Interviewer: The target is a haloacid dehalogenase-like hydrolase from Flavobacteriaceae.

Target sequence: MKISFDFDSTLSEPEMQELALKFISKGVDVSVTTSRREKMQGLNFSNEDLFEVTDKLGINRDKVVFTNFNPKYQYLKDFDMHFDDDEVEINDINNFPIKCIGFFFEPKVNTNLEKQY

Starting antibody Fv: VH: QVQLQESGPGLVKPSETLSLTCTVSGGSLSGYIWSWIRQPPGKGLEWIGYIKVGVAANYNPSLRSRVTISVDTSKNQFSLKLSSVTAADTAVYYCARLRTGSPSDPDGKAIWGQGTMVTVSS VL: DIQMTQSPSSLSASVGDRVTITCQASQDIFDFLNWYQQKPGKAPKLLIYDANRLETGVPSRFSGSGSGTDFTFTISSLQPEDIATYYCQQWGSLPLTFGLGTKVDIK

In silico complex, binder last:
């Protein structure tokens, strides 16, 4: 069984980290699939925040897939589940003829902050 | 071995509903993608739609207003309904399990039924 | 909708010949392309999926290559049992679409 999580507003949230740990403890193969770019040449940009979380959870860095803003369904053909806060990505995954099922996650804390701003 | 078999009337009157059932033996419906495809006599292939258990079906936009694909897990079947048929709907209808996963996945193999001819005629 | 331009529409070749069929997509479909074989009166059979992956039980004389918009299907050594119509099918964008087919005959 192979499961994937988005990072921003998904695995960055404690609730999703807790869920990922439960899967890992049961021997499930857990990956991260993010629209972020990997490192940009010539800049001090990095994904340090992402890797701090994946290292904490015990997810190998080679299990982090950077789509560089390409549609995620293109990277999820071999996955059974994907968790994401982006409804467009989830609809694409569920509409495409891949075995992967998308699960929408709405972060409660981020939703409240967005209403304030 | 997993096998698919189409069943239903071979003759349907214009304006009526074409109804087909695909019976799956030797395997589960869950975890796979189940599709209907048709081929008019002497013509190419046309995708009708597909369904995953627990997810709403996806349809070819050209047929979406007339088509319903559904799953009956208790009978291990999935079905096609196409309403308001005309002579243009005369075709061989196939049910299929679509290929999923990498070559290292032994359960991902594509499987097709043998096809059933449906003629729309008064 | 993505249009699939398949070439040639038909061909004849001798047993043992290398046969090449091409498909061109009207827009980028990455590696989301399948190749099917259909013999008269039979259901299509998947030979190649995801542009270059051989389906289980398919002989190794069949292969596929390409990505983006240009794809090639090859039979390295044509056998008498390979008389069929071959279809490409894209799934990089909905709706799923098929090429018009290439009929392969033996001389």
């Amino acid at each position: 069984m192979k499961i994937s999580f988005d990072f921003d507003s998904t695995l960055s949230e404690p609730e999703m980290q807790e869920l990922a740990l439960k899967f890992i403890s049961k021997g499930v193969d857990v990956s991260v699939t993010t629209s972020r770019r990997e490192k940009m040449q010539g800049l001090n940009f990095s994904n340090e925040d992402l890797f701090e979380v994946t290292d904490k959870l015990g997810i190998n860095r080679d299990k982090v897939v950077f789509t560089n803003f390409n549609p995620k369904y293109q990277y999820l053909k071999d996955f059974d589940m994907h968790f994401d806060d982006d409804e467009v990505e989830i609809n694409d995954i569920n509409n495409f003829p891949i075995k992967c099922i998308g699960f929408f996650f709405e972060p409660k804390v981020n939703t409240n902050l967005e209403k304030q701003y | 071995q997993v096998q698919l078999q189409e069943s239903g009337p071979g003759l349907v009157k214009p304006s009526e509903t074409l109804s087909l059932t695909c019976t799956v033996s030797g395997g589960s419906l869950s975890g796979y993608i189940w599709s209907w495809i048709r081929q008019p006599p002497g013509k190419g292939l046309e995708w009708i739609g597909y369904i995953k258990v627990g997810v709403a079906a996806n349809y070819n936009p050209s047929l979406r207003s007339r088509v319903t694909i559904s799953v009956d897990t208790s009978k291990n079947q999935f079905s096609l309904k196409l309403s308001s048929v005309t002579a243009a709907d005369t075709a061989v209808y196939y049910c299929a399990r679509l290929r999923t996963g990498s070559p290292s996945d032994p359960d991902g193999k594509a499987i097709w039924g043998q096809g059933t001819m449906v003629t729309v005629s008064s | 909708d993505i249009q699939m331009t398949q070439s040639p529409s038909s061909l004849s070749a001798s047993v043992g010949d290398r046969v090449t069929i091409t498909c061109q997509a009207s827009q980028d479909i990455f590696d989301f392309l399948n190749w099917y074989q259909q013999k008269p009166g039979k259901a299509p059979k998947l030979l190649i999926y995801d542009a270059n992956r051989l389906e289980t039980g398919v002989p190794s004389r069949f292969s596929g290559s390409g990505s983006g918009t240009d794809f090639t299907f090859t039979i390295s050594s044509l056998q008498p049992e390979d008389i069929a119509t071959y279809y490409c099918q894209q799934w990089g964008s909905l709706p799923l679409t098929f090429g018009l087919g290439t009929k392969v005959d033996i001389k």

Designer: All structures and outcomes here are computed predictions, not laboratory measurements.

Interviewer: Numbering each chain sequentially, with H: for heavy, L: for light and no prefix for the target, would H:L98W with H:S102T likely compromise the binder's hold?

Designer: Unlikely; the predicted hold tightens, and this becomes the baseline. In CDR-H3, H:L98 only grazes P97, whereas tryptophan rests against that proline and hydrogen-bonds to its backbone. H:102 brushes D78 either way, and H:K52 loses contact with I101. The broad indole ring and its donor NH plausibly explain the gain, though the swaps come together.

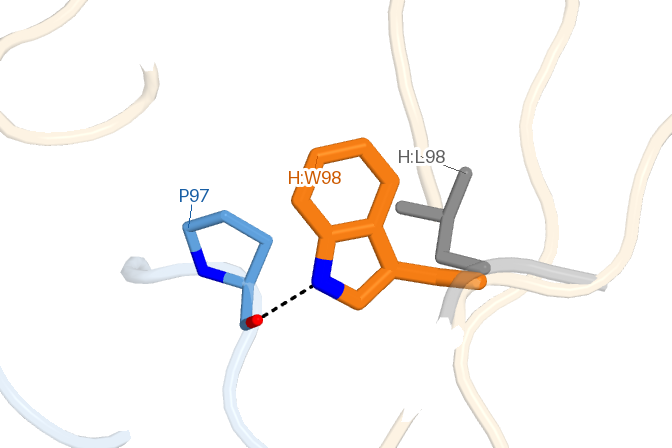
H:L98W beside target P97, with the old side chain gray, the new one orange and the target blue. These views use one predicted model apiece and draw its polar contacts as dashes; the text follows the consensus of the predictions, so the two can differ.

Interviewer: If the binder carried H:I33M, H:V55N, H:T102K and L:W91F, would its binding get stronger?

Designer: No, it is predicted to weaken sharply, so the baseline stays. There, H:I33 lies against P97 and I98, H:V55 meets N94, H:T102 skims D78, and L:W91 in CDR-L3 spans K77, F96, P97 and I98. The variant cannot be placed reliably, so its contacts are unknown. Phenylalanine may cover too little of that hydrophobic loop, but any of the swaps could contribute.

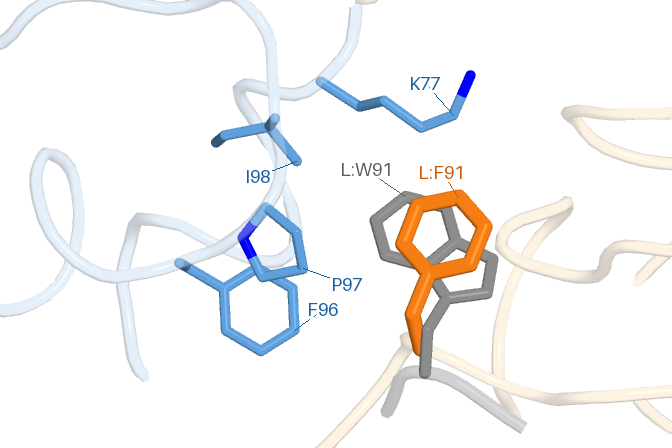
L:W91F with target K77, F96, P97 and I98.

Interviewer: What is the net effect of L:R53K on binding?

Designer: A predicted gain, and the swap is kept. The CDR-L2 arginine forms a salt bridge with D78, while lysine keeps the charge but finds no lasting partner on the target. The contacts don't explain this improvement.

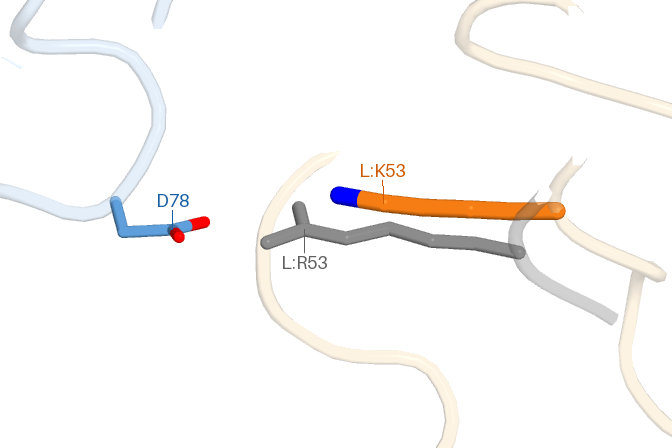
L:R53K with target D78.

Interviewer: With H:W98L and H:K109E, would you call the result a stronger or weaker binder?

Designer: Weaker, by prediction, so neither is kept. Returning to leucine gives up the packing and backbone hydrogen bond at P97. H:109 has no steady target contact with either charge. H:K52 gains contact with N94 and I101, and H:D105 forms a salt bridge to K99, but these apparently don't compensate. Together with the first round, this suggests the tryptophan matters.

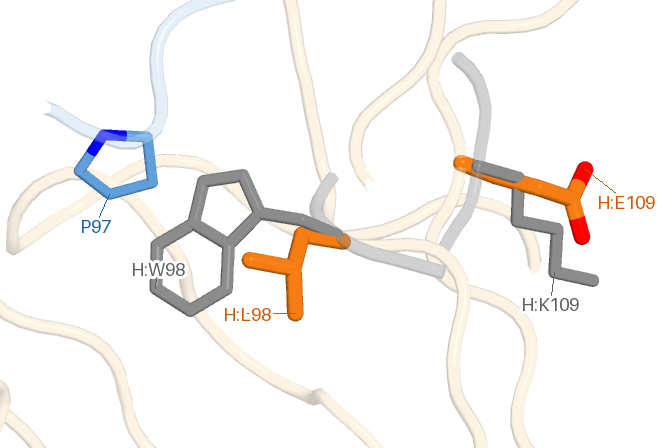
H:W98L and H:K109E with target P97.

Interviewer: Would H:T100E, L:W91L, L:G92D and L:L96M disrupt binding?

Designer: Yes, predicted binding is severely disrupted, and the baseline stands. Beforehand, H:T100 leans on K99, L:W91 covers K77, P97 and I98, the L:G92 backbone hydrogen-bonds to Y73, and L:L96 meets P97. Afterward, no dependable arrangement emerges. Losing a large ring and a flexible glycine could reshape CDR-L3, though this round isolates neither.

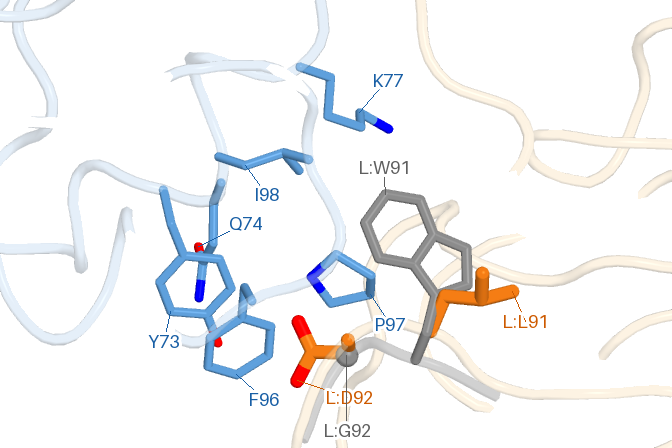
L:W91L and L:G92D, laid onto the earlier design's pose, with target Y73, Q74, K77, F96, P97 and I98.

Interviewer: Classify binding after H:G101V and L:F32Y as increased, decreased or unchanged.

Designer: Greatly decreased in the prediction, so both are dropped. H:G101 lightly touches D78 and K99, while L:F32 in CDR-L1 nestles against Y73, Q74 and K77. The variant's placement is uncertain. Valine might restrict the CDR-H3 backbone, or tyrosine's extra hydroxyl might crowd a snug site.

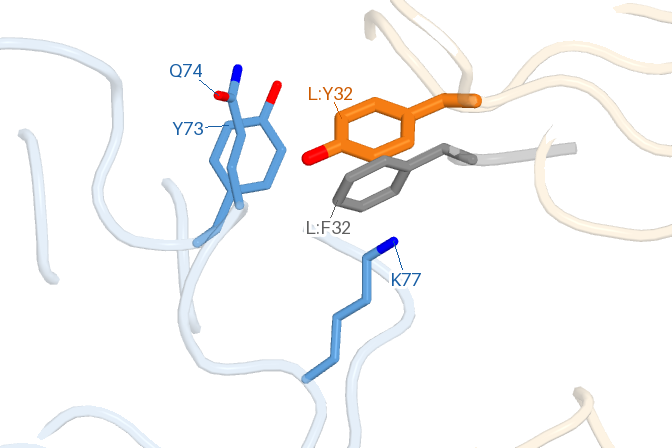
L:F32Y with target Y73, Q74 and K77.

Interviewer: Would L:L94P likely compromise the hold on the target?

Designer: Yes, the modelled hold loosens, and the baseline keeps leucine. That CDR-L3 side chain reaches both N95 and F96, whereas the more compact proline reaches only F96. L:F32 also loses contact with Y73. Reduced packing may be the cost in this setting.

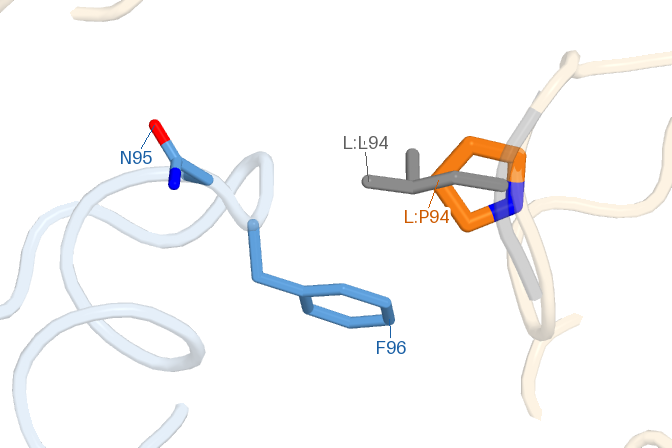
L:L94P with target N95 and F96.

Interviewer: If the binder carried H:N58D and L:G92S, would it bind more strongly?

Designer: No, it is expected to bind far more weakly, and neither swap carries forward. H:N58 in CDR-H2 just reaches N95, and L:G92 bonds to Y73 through its backbone. Without a trustworthy structure for the variant, I can only suggest that the new negative charge is unwelcome, or that serine disturbs a turn suited to glycine.

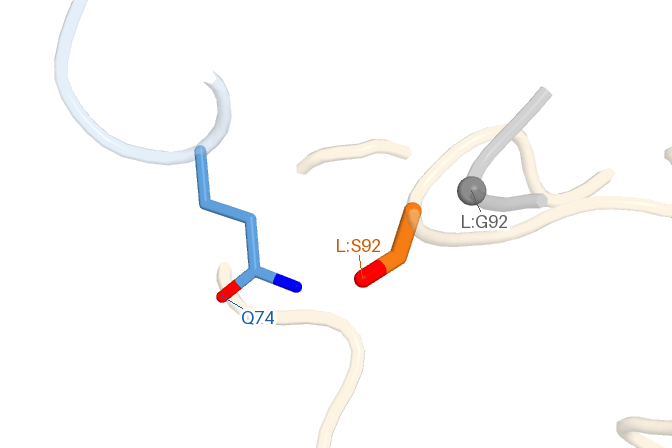
L:G92S with target Q74.

Interviewer: What is the net effect of adding H:P103K and L:F30H to the baseline?

Designer: A net gain in computed binding, giving a new baseline. At L:30, phenylalanine's packing against Q74 becomes a hydrogen bond from histidine. H:P103 has no steady contact, and its lysine replacement only grazes D78. However, neighbouring H:T102 now lies against K77 and hydrogen-bonds to D78 through both backbone and side chain, while L:F32 loses Y73. Removing proline may let CDR-H3 settle closer, but either swap could be responsible.

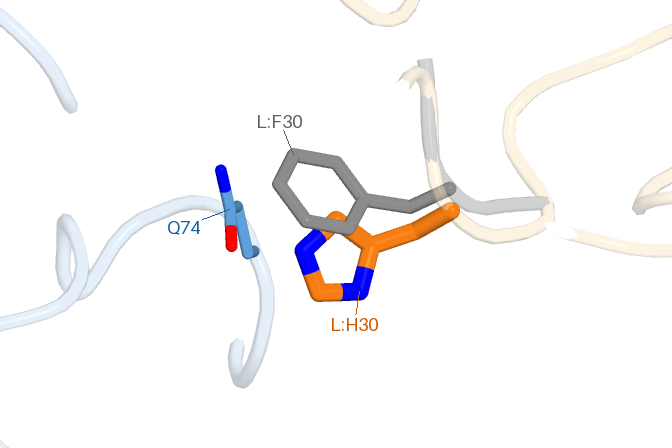
L:F30H with target Q74.

Interviewer: If H:I33M and H:N58S were made, would the binder be stronger or weaker?

Designer: Much weaker, as modelled, so the baseline holds. H:I33 in CDR-H1 presses on P97 and I98, and H:N58 by now hydrogen-bonds to the backbone and side chain of N95. The variant has no convincing bound position. Serine may be too short for those bonds, and flexible methionine may fit the loop less well than branched isoleucine.

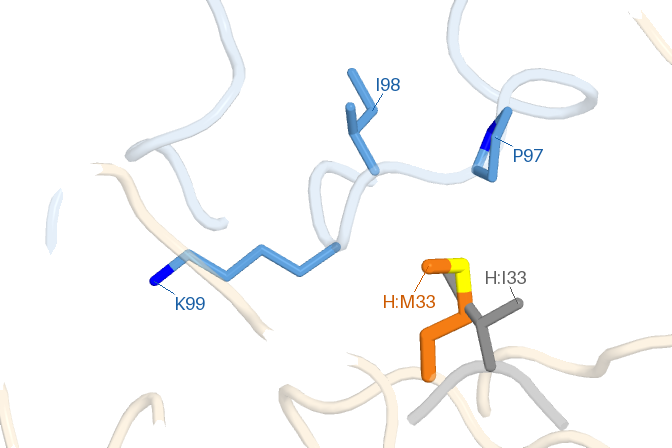
H:I33M with target P97, I98 and K99.

Interviewer: Would H:N58T, H:G101N, L:H30L and L:W91K disrupt binding?

Designer: Yes, the predicted loss is large, and all are discarded. In the baseline, H:N58 bonds to N95, H:G101 skims K77 and D78, L:H30 bonds to Q74, and L:W91 covers K77 and F96 through I98. The new contacts can't be established. One suspect is lysine at L:91, which would replace a broad aromatic surface with a positive charge near K77.

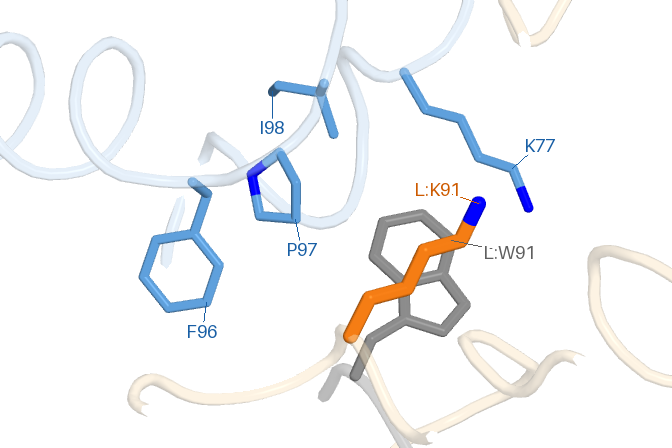
L:W91K with target K77, F96, P97 and I98.

Interviewer: Is binding increased, decreased or unchanged with L:F32S and L:L96F?

Designer: Decreased steeply, the predictions say, so the baseline remains. L:F32 now sits against Q74, K77 and F96, while L:L96 makes only glancing contact with P97. No reliable complex results from the swaps. Serine would plausibly leave a gap where the ring sits, and phenylalanine at L:96 could crowd its neighbours.

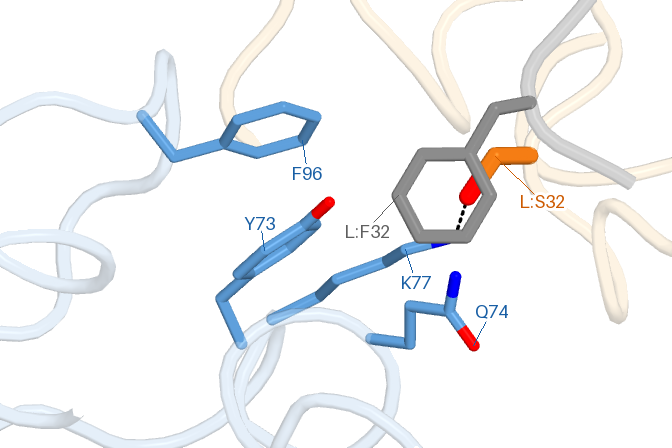
L:F32S with target Y73, Q74, K77 and F96.

Interviewer: Would H:Y50Q likely compromise the binder's hold?

Designer: Yes, the expected hold is far weaker, so tyrosine stays. This CDR-H2 residue hydrogen-bonds to the N95 backbone and rests against P97. Glutamine can also form hydrogen bonds, yet the variant finds no well-defined position. Since this swap comes alone, it suggests that the ring's shape and reach matter here.

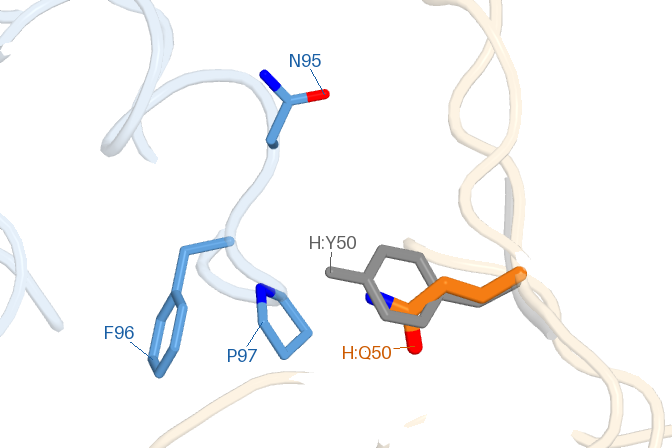
H:Y50Q, laid onto the earlier design's pose, with target N95, F96 and P97.

Interviewer: If the binder carried H:A57T, H:T100I, L:H30L and L:L94P, would binding get stronger?

Designer: Yes, predicted binding strengthens, and all are kept. H:T57 brushes N95, where alanine has no steady contact. H:I100 lies against K99 as threonine does, perhaps better suiting the lysine's hydrocarbon stem. L:L30 trades the hydrogen bond to Q74 for packing, and L:P94 retains contact with F96.

Proline alone is unfavorable in the earlier round, but in this baseline L:L94 already lacks its N95 packing. The swap may therefore cost less, or the others may outweigh it. The contacts don't single out a cause for the gain.

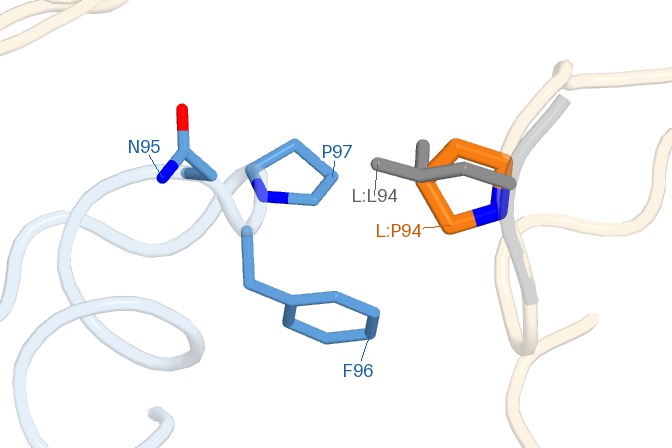
L:L94P with target N95, F96 and P97.

Interviewer: Which design comes out best overall?

Designer: This latest one, which is predicted to bind far better than the start and has a confidently modelled interface. It carries H:A57T, H:L98W, H:T100I, H:S102T, H:P103K, L:F30L, L:R53K and L:L94P.

Final sequence: VH: QVQLQESGPGLVKPSETLSLTCTVSGGSLSGYIWSWIRQPPGKGLEWIGYIKVGVATNYNPSLRSRVTISVDTSKNQFSLKLSSVTAADTAVYYCARWRIGTKSDPDGKAIWGQGTMVTVSS VL: DIQMTQSPSSLSASVGDRVTITCQASQDILDFLNWYQQKPGKAPKLLIYDANKLETGVPSRFSGSGSGTDFTFTISSLQPEDIATYYCQQWGSPPLTFGLGTKVDIK

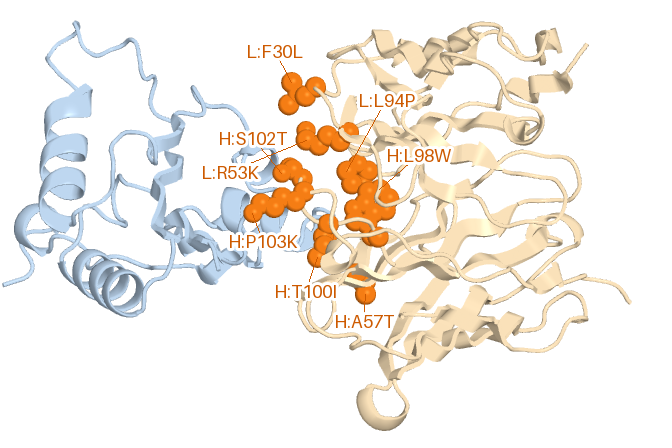
The whole final complex, with the target pale blue, the binder pale orange and side chains that differ from the start as orange spheres.

Interviewer: What does this target want from a binder?

Designer: The predictions favor aromatic and branched hydrophobic side chains around the loop containing P97: H:Y50, H:W98, L:W91 and H:I33. They also favor hydrogen-bond donors facing the exposed backbone. H:Y50 and H:N58 reach N95, H:W98 reaches P97, and H:K52, which is never swapped, reaches I93, F96, I98 and C100.

Nearby, the preferred design meets K77 with the acidic L:D31 and L:D50, also never swapped, and with the ring of L:F32. It offers D78 the polar H:T102, and lays nonpolar H:I100 and L:L30 against K99 and Q74 respectively.

The predictions disfavor glutamine at H:50 most directly. Every variant that replaces L:W91, L:F32, H:I33, H:N58, L:L96 or the glycines H:G101 and L:G92 also fares far worse, though always with other swaps present. There appears to be more freedom at the edges, at L:30, L:53, H:57 and H:103, while proline at L:94 needs judging alongside the swaps that accompany it.